Substitutions in an antibody Fv modelled against a Pseudomonadota DNA-binding protein

The binder covers a patch of helices and loops in the C-terminal half of the target, a DNA-binding protein from Pseudomonadota. This surface mixes charged side chains, hydrophobic residues and accessible backbone. All structures and effects described here come from computation and remain untested by experiment.

Target sequence: MQATEHSAETRRAVPEPQQFPPLESVTRPTVDTAAAAYYLNRKPQTCRAWACLENGPLRPIRISGRLAWPVSELRRVLGVA

Starting Fv: VH: EVQLLESGGGLVQPGGSLRLSCAASGFTLDDAIMSWVRQAPGKGLEWVSAINGFVDSTYYADSVKGRFTISRDNSKNTLYLQMNSLRAEDTAVYYCAKNTARGVYWGQGTLVTVSS VL: DIQMTQSPSSLSASVGDRVTITCRASQSVSSYLNWYQQKPGKAPKLLIYAASTLQSGVPSRFSGSGSGTDFTLTISSLQPEDFATYYCQQFLLLWPITFGQGTKVEIK

Structure prediction before any mutation:
């Protein structure tokens, strides 16, 4: 009985595909703006504004003209080693 | 362009309460790590409390834990320090501070005097 | 926590002298170290960040050096307006950030 509502049971909520590994497993020295924004739970535009205004919690570097966000800085801001 | 303006300091009796405010401009408060730092007359700088919006956590020095509460109101872009059970040793100038990649940006400070 | 120890606690020097202040961290802070100047009745003012980078608008007579645990602030030719207390501050750990005890510089 009660299965009739049913339906309630099994709306297929497909989890958003994981596009970024856990920060503690990242071995590269830097990540791009999309990844940095993901780890900080912020929009990429917020991170780009920090790069432009130089007023944010961490500072990116430029590699070949593109912003690169040091993993050590992300870990420092997030309070993880 | 970052500006921090503290208010709410004053004279209060031991055991009393006071709420400090820090109005922030030039940045979004919840996109920052914010601290309160105090300086007793003639003494050095002492960290009091921090709030980290990236992990939704608050932190306190042992000397104030259980008595002080840091909070923020993002709609007003304002940081608060609720200070309860004040003691004479809490007498200090209290600075609002923004932690950045370039260290700490400071407000002007607000004086809290705890005296009979 | 990371303790910061400054030396000396105070000094007295003449206009034009070279002044050196040291700061030692209880563990490595890499280059996450700032220097501040504080005049009576004022908030601290950032002079040097990231151990050696001069803040905009700060006179070039100020310089910083060091990495890891040992850091130095130098004023190459002391001026009358440099009378102040100077603090080092680590920002590798953010709760707490920690400060040296301060160095008071007095002009003879």
């Amino acid at each position: 009985m009660q299965a009739t509502e049913h339906s309630a049971e099994t709306r297929r909520a497909v989890p958003e595909p994981q596009q970024f590994p856990p920060l503690e497993s990242v071995t590269r020295p830097t990540v791009d703006t999309a990844a940095a924004a993901y780890y900080l739970n912020r929009k990429p535009q917020t991170c780009r504004a920090w790069a432009c205004l130089e007023n944010g919690p961490l500072r990116p570097i430029r590699i070949s003209g593109r912003l690169a966000w040091p993993v050590s800085e992300l870990r420092r801001v997030l309070g993880v080693a | 362009e970052v500006q921090l303006l503290e208010s709410g300091g004053g004279l209060v009796q031991p055991g009393g309460s006071l709420r400090l405010s820090c109005a922030a401009s030039g940045f979004t408060l919840d996109d920052a790590i914010m601290s309160w730092v105090r300086q007793a007359p003639g003494k050095g700088l002492e960290w009091v409390s921090a709030i980290n919006g990236f992990v939704d956590s608050t932190y306190y020095a042992d000397s104030v834990k259980g008595r002080f509460t840091i909070s923020r109101d993002n709609s007003k872009n304002t940081l608060y320090l609720q200070m309860n059970s004040l003691r004479a040793e809490d007498t200090a100038v209290y600075y609002c501070a923004k932690n950045t990649a370039r260290g700490v940006y400071w407000g002007q400070g607000t004086l809290v005097t705890v005296s009979s | 926590d990371i303790q910061m120890t400054q030396s000396p606690s105070s000094l007295s020097a003449s206009v034009g002298d070279r002044v050196t202040i040291t700061c030692r961290a209880s563990q490595s802070v890499s280059s996450y170290l700032n220097w501040y100047q504080q005049k009576p009745g004022k908030a601290p003012k950032l002079l040097i960040y990231a151990a050696s980078t001069l803040q905009s608008g700060v006179p070039s007579r100020f310089s910083g050096s060091g990495s890891g645990t040992d850091f130095t602030l130098t004023i190459s030719s002391l001026q009358p307006e440099d009378f102040a207390t100077y603090y080092c501050q680590q920002f590798l750990l953010l709760w707490p950030i920690t400060f040296g005890q301060g160095t008071k510089v007095e002009i003879k």

Residues are numbered sequentially along each chain, not by an antibody scheme. Each mutant is made from, and compared with, the best design so far, called the parent.

The first mutant, A to G at heavy-chain position 101 in CDR-H3, gives a predicted gain. The alanine packs against target L58 and R59 while its backbone hydrogen-bonds to that of target G56. Glycine gives up the packing but keeps the bond, and light-chain Y49 now rests against target R59. Removing the methyl group may let the target loop settle against both chains. This mutant becomes the parent.

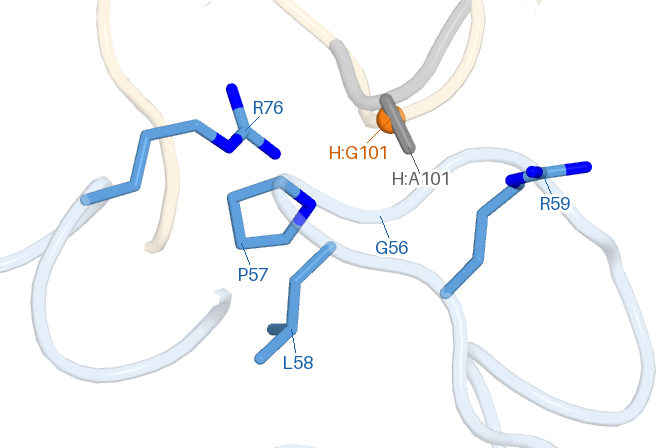
A to G at heavy-chain position 101 near target G56, P57, L58, R59 and R76, with the old side chain gray, the new one orange and target residues blue. The close-ups each come from a single predicted structure, whose polar contacts are dashed; the discussion ignores those that don't recur across predictions.

Changing D to F at heavy-chain position 31, in CDR-H1, causes a large predicted loss. The aspartate forms a salt bridge with target R42, which an uncharged ring cannot replace. The mutant has no reliably modelled binding mode, so where the ring would lie is uncertain.

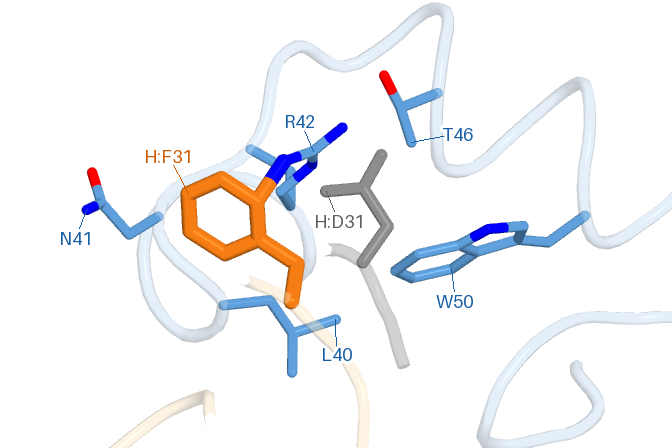
D to F at heavy-chain position 31, with target L40, N41, R42, T46 and W50.

With D to E at neighboring heavy-chain position 30, predicted binding is essentially unchanged. In the parent, the aspartate meets target R42 through both a backbone hydrogen bond and a salt bridge. The longer glutamate retains only the backbone bond, suggesting that this salt bridge adds little. The parent keeps D30.

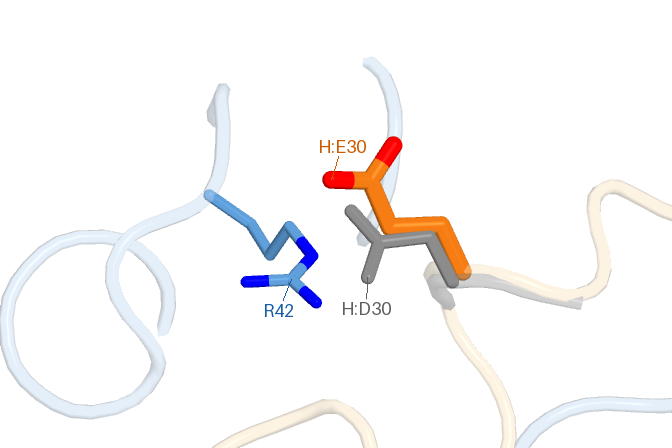
D to E at heavy-chain position 30, beside target R42.

G to S at heavy-chain position 101 is computed to be unfavorable. Serine preserves the backbone bond to target G56 and packs against target L58 and R59, but light-chain Y49 loses its contact with that arginine. This echoes the original alanine and suggests that even a small side chain here competes with the tyrosine.

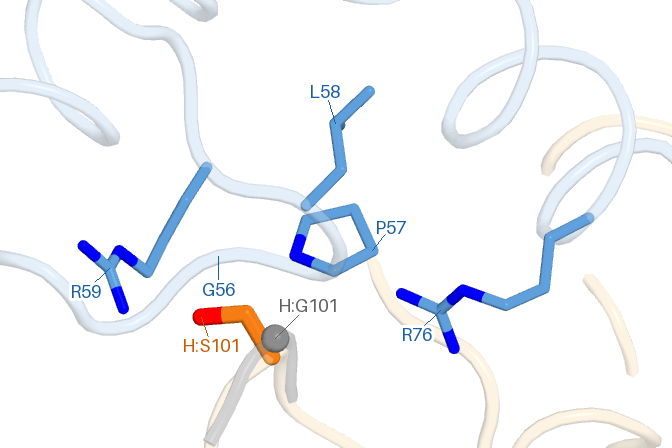
G to S at heavy-chain position 101, with target G56, P57, L58, R59 and R76.

A double mutant, F to Y at heavy-chain position 54 and G to F at heavy-chain position 101, is a much poorer predicted binder. In the parent, the CDR-H2 phenylalanine nestles among target L40, R42, W50, P57 and V77, and the glycine bonds to the target backbone. No dependable complex emerges for the mutant. A hydroxyl in a largely hydrophobic site or a ring against the target loop could each be responsible.

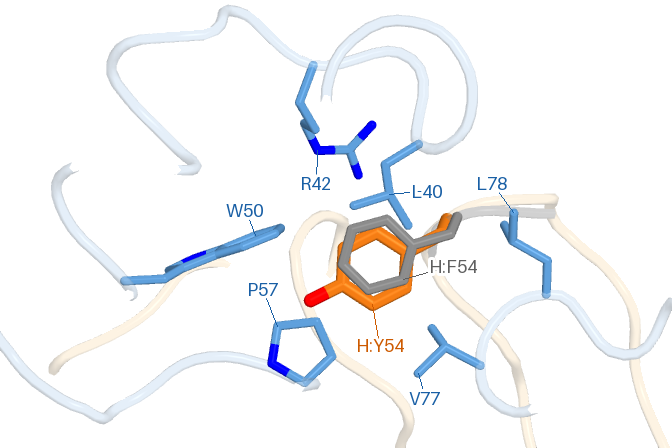
F to Y at heavy-chain position 54, with target L40, R42, W50, P57, V77 and L78.

When the only substitution is F to W at heavy-chain position 54, the modelled interaction gets much weaker. The binder shifts, and tryptophan lies against target W50, G56 and P57, with a backbone bond to target R42 but no packing on target L40 or V77. Heavy-chain D30 and G53 lose their backbone bonds to target R42, and heavy-chain I33 leaves target V77. New light-chain contacts with target R59 and R76 do not compensate. The larger ring apparently does not fit the phenylalanine's site.

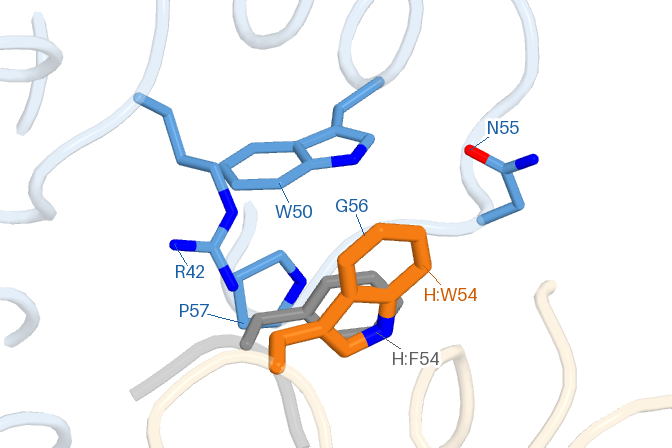
F to W at heavy-chain position 54, with the old binder overlaid on the new pose and target R42, W50, N55, G56 and P57 shown.

Combining V to I at heavy-chain position 55 with F to G at light-chain position 91 is expected to reduce affinity sharply. Isoleucine touches target L78 as valine does. Glycine, in CDR-L3, keeps the backbone bond to target R76 but lacks the ring that packed against it. Light-chain L94 gains contact with that arginine, while heavy-chain G53 loses its bond to target R42 and light-chain W95 leaves target G79. The effects of the two substitutions cannot be separated.

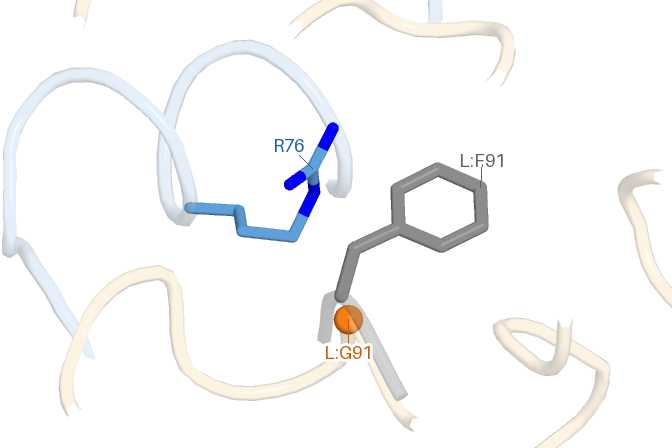
F to G at light-chain position 91, beside target R76.

G to T at heavy-chain position 101 produces a large predicted loss. Threonine keeps the bond to target G56, adds one to the backbone of target E54, and packs against target L58 and R59. However, heavy-chain I33, light-chain Y49 and light-chain F91 lose their packing on target V77, R59 and R76, respectively. The branched side chain seems to gain local contacts at the expense of the wider fit.

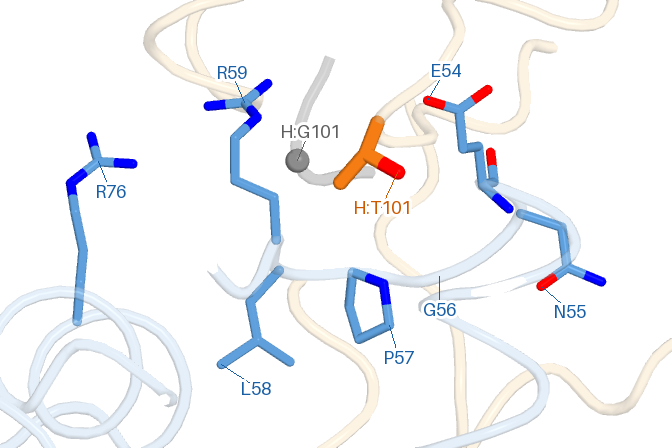
G to T at heavy-chain position 101, with target E54, N55, G56, P57, L58, R59 and R76.

F to D at light-chain position 91 is computed to be favorable. The backbone bond to target R76 persists, and a salt bridge replaces the ring's packing against that arginine. Light-chain L93 also comes to rest on target R76, while light-chain W95 loses contact with target G79. A complementary charge appears to suit the arginine better than an aromatic ring. The substitution is carried forward.

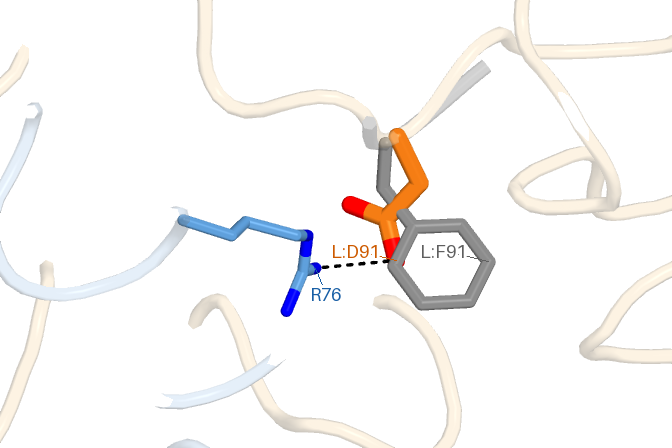
F to D at light-chain position 91, beside target R76.

K to S at heavy-chain position 98, together with D to W at light-chain position 91, gives a far poorer predicted binder. The parent's CDR-H3 lysine hydrogen-bonds to the backbone of target N55, and its aspartate pairs with target R76. Serine probably lacks the reach for the former, and tryptophan lacks the charge for the latter. The mutant cannot be placed with confidence, and either change may be the cause.

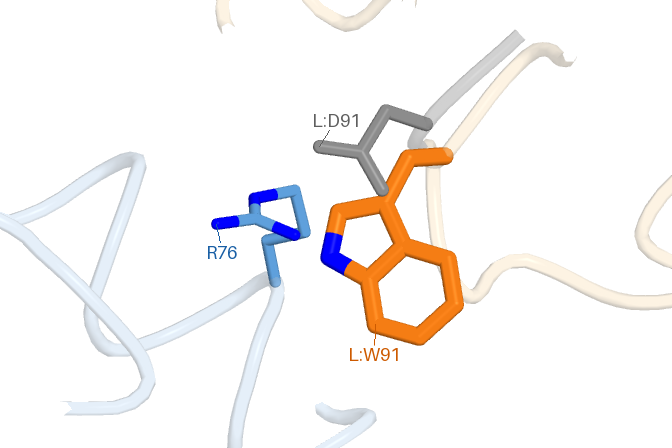
D to W at light-chain position 91, beside target R76.

Pairing F to M at heavy-chain position 54 with Y to R at light-chain framework position 49 is computed to be strongly unfavorable. Methionine retains packing on target L40, W50 and P57, but not on target R42 or V77. The new arginine puts a positive charge near target R59, where tyrosine had packed. Backbone bonds from heavy-chain D30 to target R42 and from heavy-chain G101 to target P57 and R59 disappear, despite some new packing elsewhere. Poorer filling and charge repulsion may both contribute.

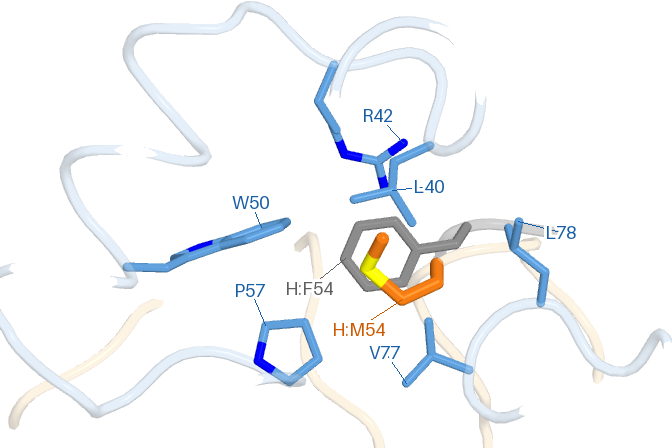
F to M at heavy-chain position 54, with target L40, R42, W50, P57, V77 and L78.

G to S at heavy-chain position 53 plus L to W at light-chain position 93 is expected to enhance affinity. Serine, in CDR-H2, makes the same backbone bond to target R42 as glycine. In CDR-L3, leucine reaches only target R76, whereas tryptophan spans target P57, R76 and V77. This broader packing is a plausible explanation, although neither substitution is tested alone. Both enter the parent.

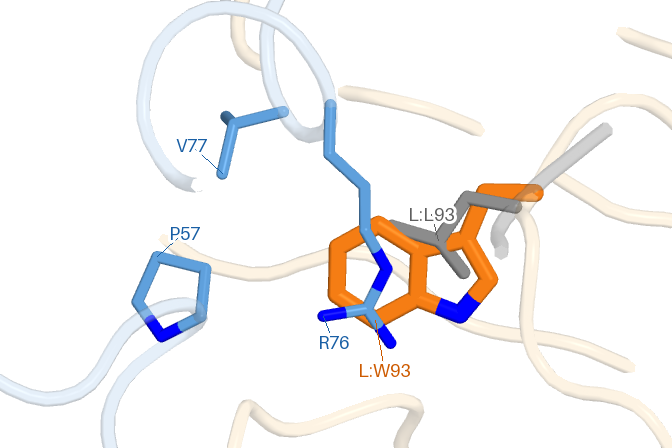
L to W at light-chain position 93, with target P57, R76 and V77.

N to S at heavy-chain position 99, in CDR-H3, is computed to be about neutral. Asparagine only grazes target P57, and serine makes no consistent contact, so little is given up. Heavy-chain D31 gains packing on target W50 without evident benefit, and the parent stands.

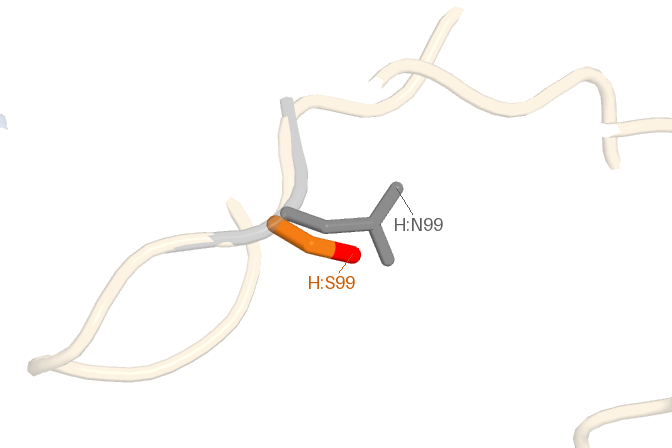
N to S at heavy-chain position 99, with no target residue near enough to be drawn.

With S to M at heavy-chain position 53 and D to T at light-chain position 91, the modelled interaction gets weaker. Both positions keep their backbone bonds, to target R42 and R76 respectively, but threonine cannot form the salt bridge. Light-chain W93 also loses its packing on target P57, R76 and V77. New contacts by heavy-chain T100 and light-chain L94 and W95 do not offset this. The missing charge is a likely factor, though methionine may share responsibility.

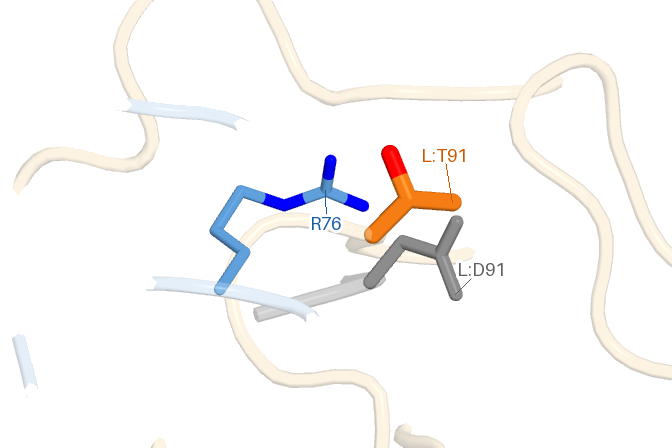
D to T at light-chain position 91, beside target R76.

I to S at heavy-chain position 33 with F to M at heavy-chain position 54 is expected to reduce affinity greatly. The parent's CDR-H1 isoleucine and CDR-H2 phenylalanine both pack on target V77, and the ring also covers the surrounding hydrophobic site. The mutant yields no trustworthy arrangement of the complex, perhaps because a small polar residue and a flexible one together leave this surface poorly covered.

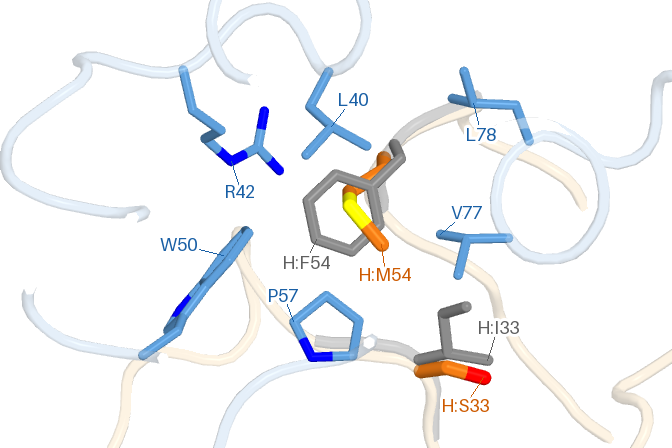
F to M at heavy-chain position 54 and I to S at heavy-chain position 33, with target L40, R42, W50, P57, V77 and L78.

D to V at heavy-chain position 31 results in a predicted loss. Valine trades the salt bridge with target R42 for packing against target T46. Taken with the phenylalanine mutant, this suggests that the position needs its negative charge more than it needs hydrophobic contact.

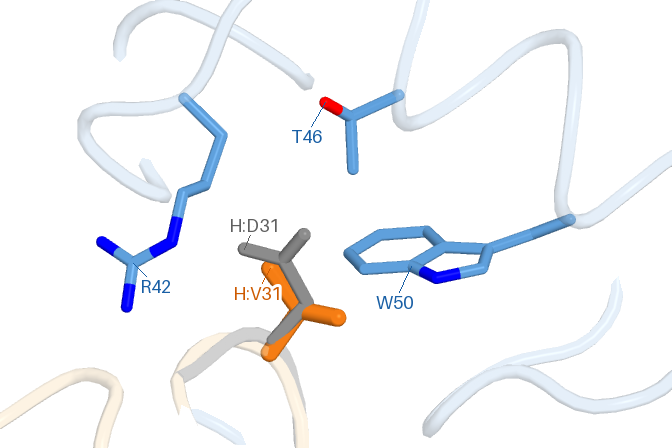
D to V at heavy-chain position 31, with target R42, T46 and W50.

N to K at heavy-chain position 99 makes a much poorer predicted binder. Lysine, like asparagine, merely brushes target P57, so the contacts do not explain the result.

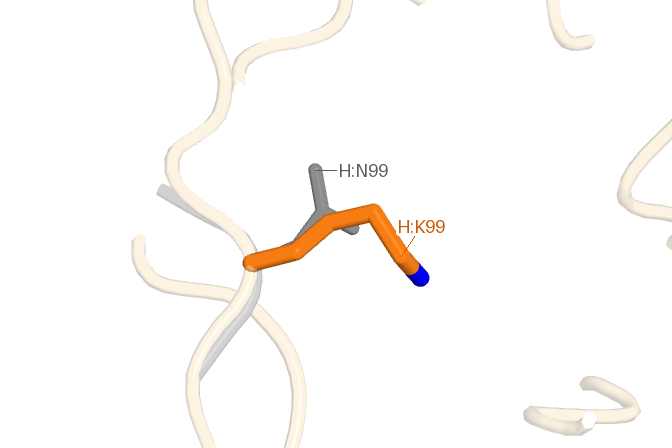
N to K at heavy-chain position 99, with no target residue near enough to be drawn.

The best design overall carries G to S at heavy-chain position 53, A to G at heavy-chain position 101, F to D at light-chain position 91 and L to W at light-chain position 93. It is a far better predicted binder than the starting Fv, and its interface is modelled with confidence.

Final Fv: VH: EVQLLESGGGLVQPGGSLRLSCAASGFTLDDAIMSWVRQAPGKGLEWVSAINSFVDSTYYADSVKGRFTISRDNSKNTLYLQMNSLRAEDTAVYYCAKNTGRGVYWGQGTLVTVSS VL: DIQMTQSPSSLSASVGDRVTITCRASQSVSSYLNWYQQKPGKAPKLLIYAASTLQSGVPSRFSGSGSGTDFTLTISSLQPEDFATYYCQQDLWLWPITFGQGTKVEIK

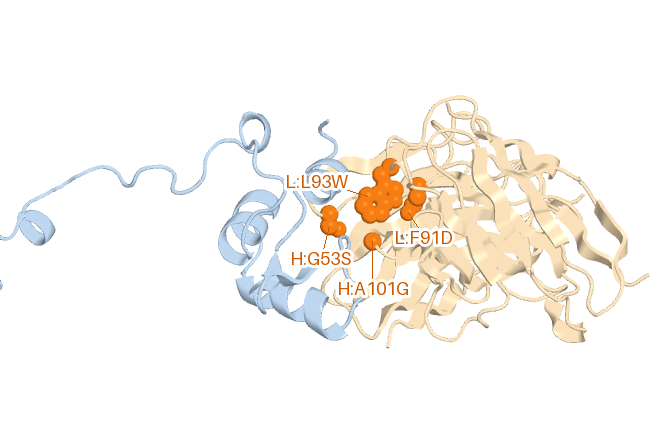
The whole final complex, with the target pale blue, the binder pale orange and side chains that differ from the start as orange spheres.

Against this target, the predictions favor aspartate at heavy-chain position 31 and light-chain position 91, opposite target R42 and R76. Between these charges, they favor phenylalanine at heavy-chain position 54 in the site formed by target L40, R42, W50, P57 and V77, flanked by heavy-chain I33 and V55. Tryptophan at light-chain position 93 extends the packing, although its benefit is seen only alongside heavy-chain S53. Along the target loop from E54 to R59, glycine is preferred at heavy-chain position 101, apparently leaving room for light-chain Y49, while heavy-chain K98 supplies a hydrogen bond and heavy-chain R102 a salt bridge.

Glutamate at heavy-chain position 30 and serine at heavy-chain position 99 are tolerated. The predictions disfavor any tested side chain at heavy-chain position 101, hydrophobic residues at heavy-chain position 31, tryptophan at heavy-chain position 54 and lysine at heavy-chain position 99. On the less certain evidence of double mutants, they also argue against tyrosine or methionine at heavy-chain position 54, removing the charge at light-chain position 91, and placing a positive charge beside target R59 at light-chain position 49.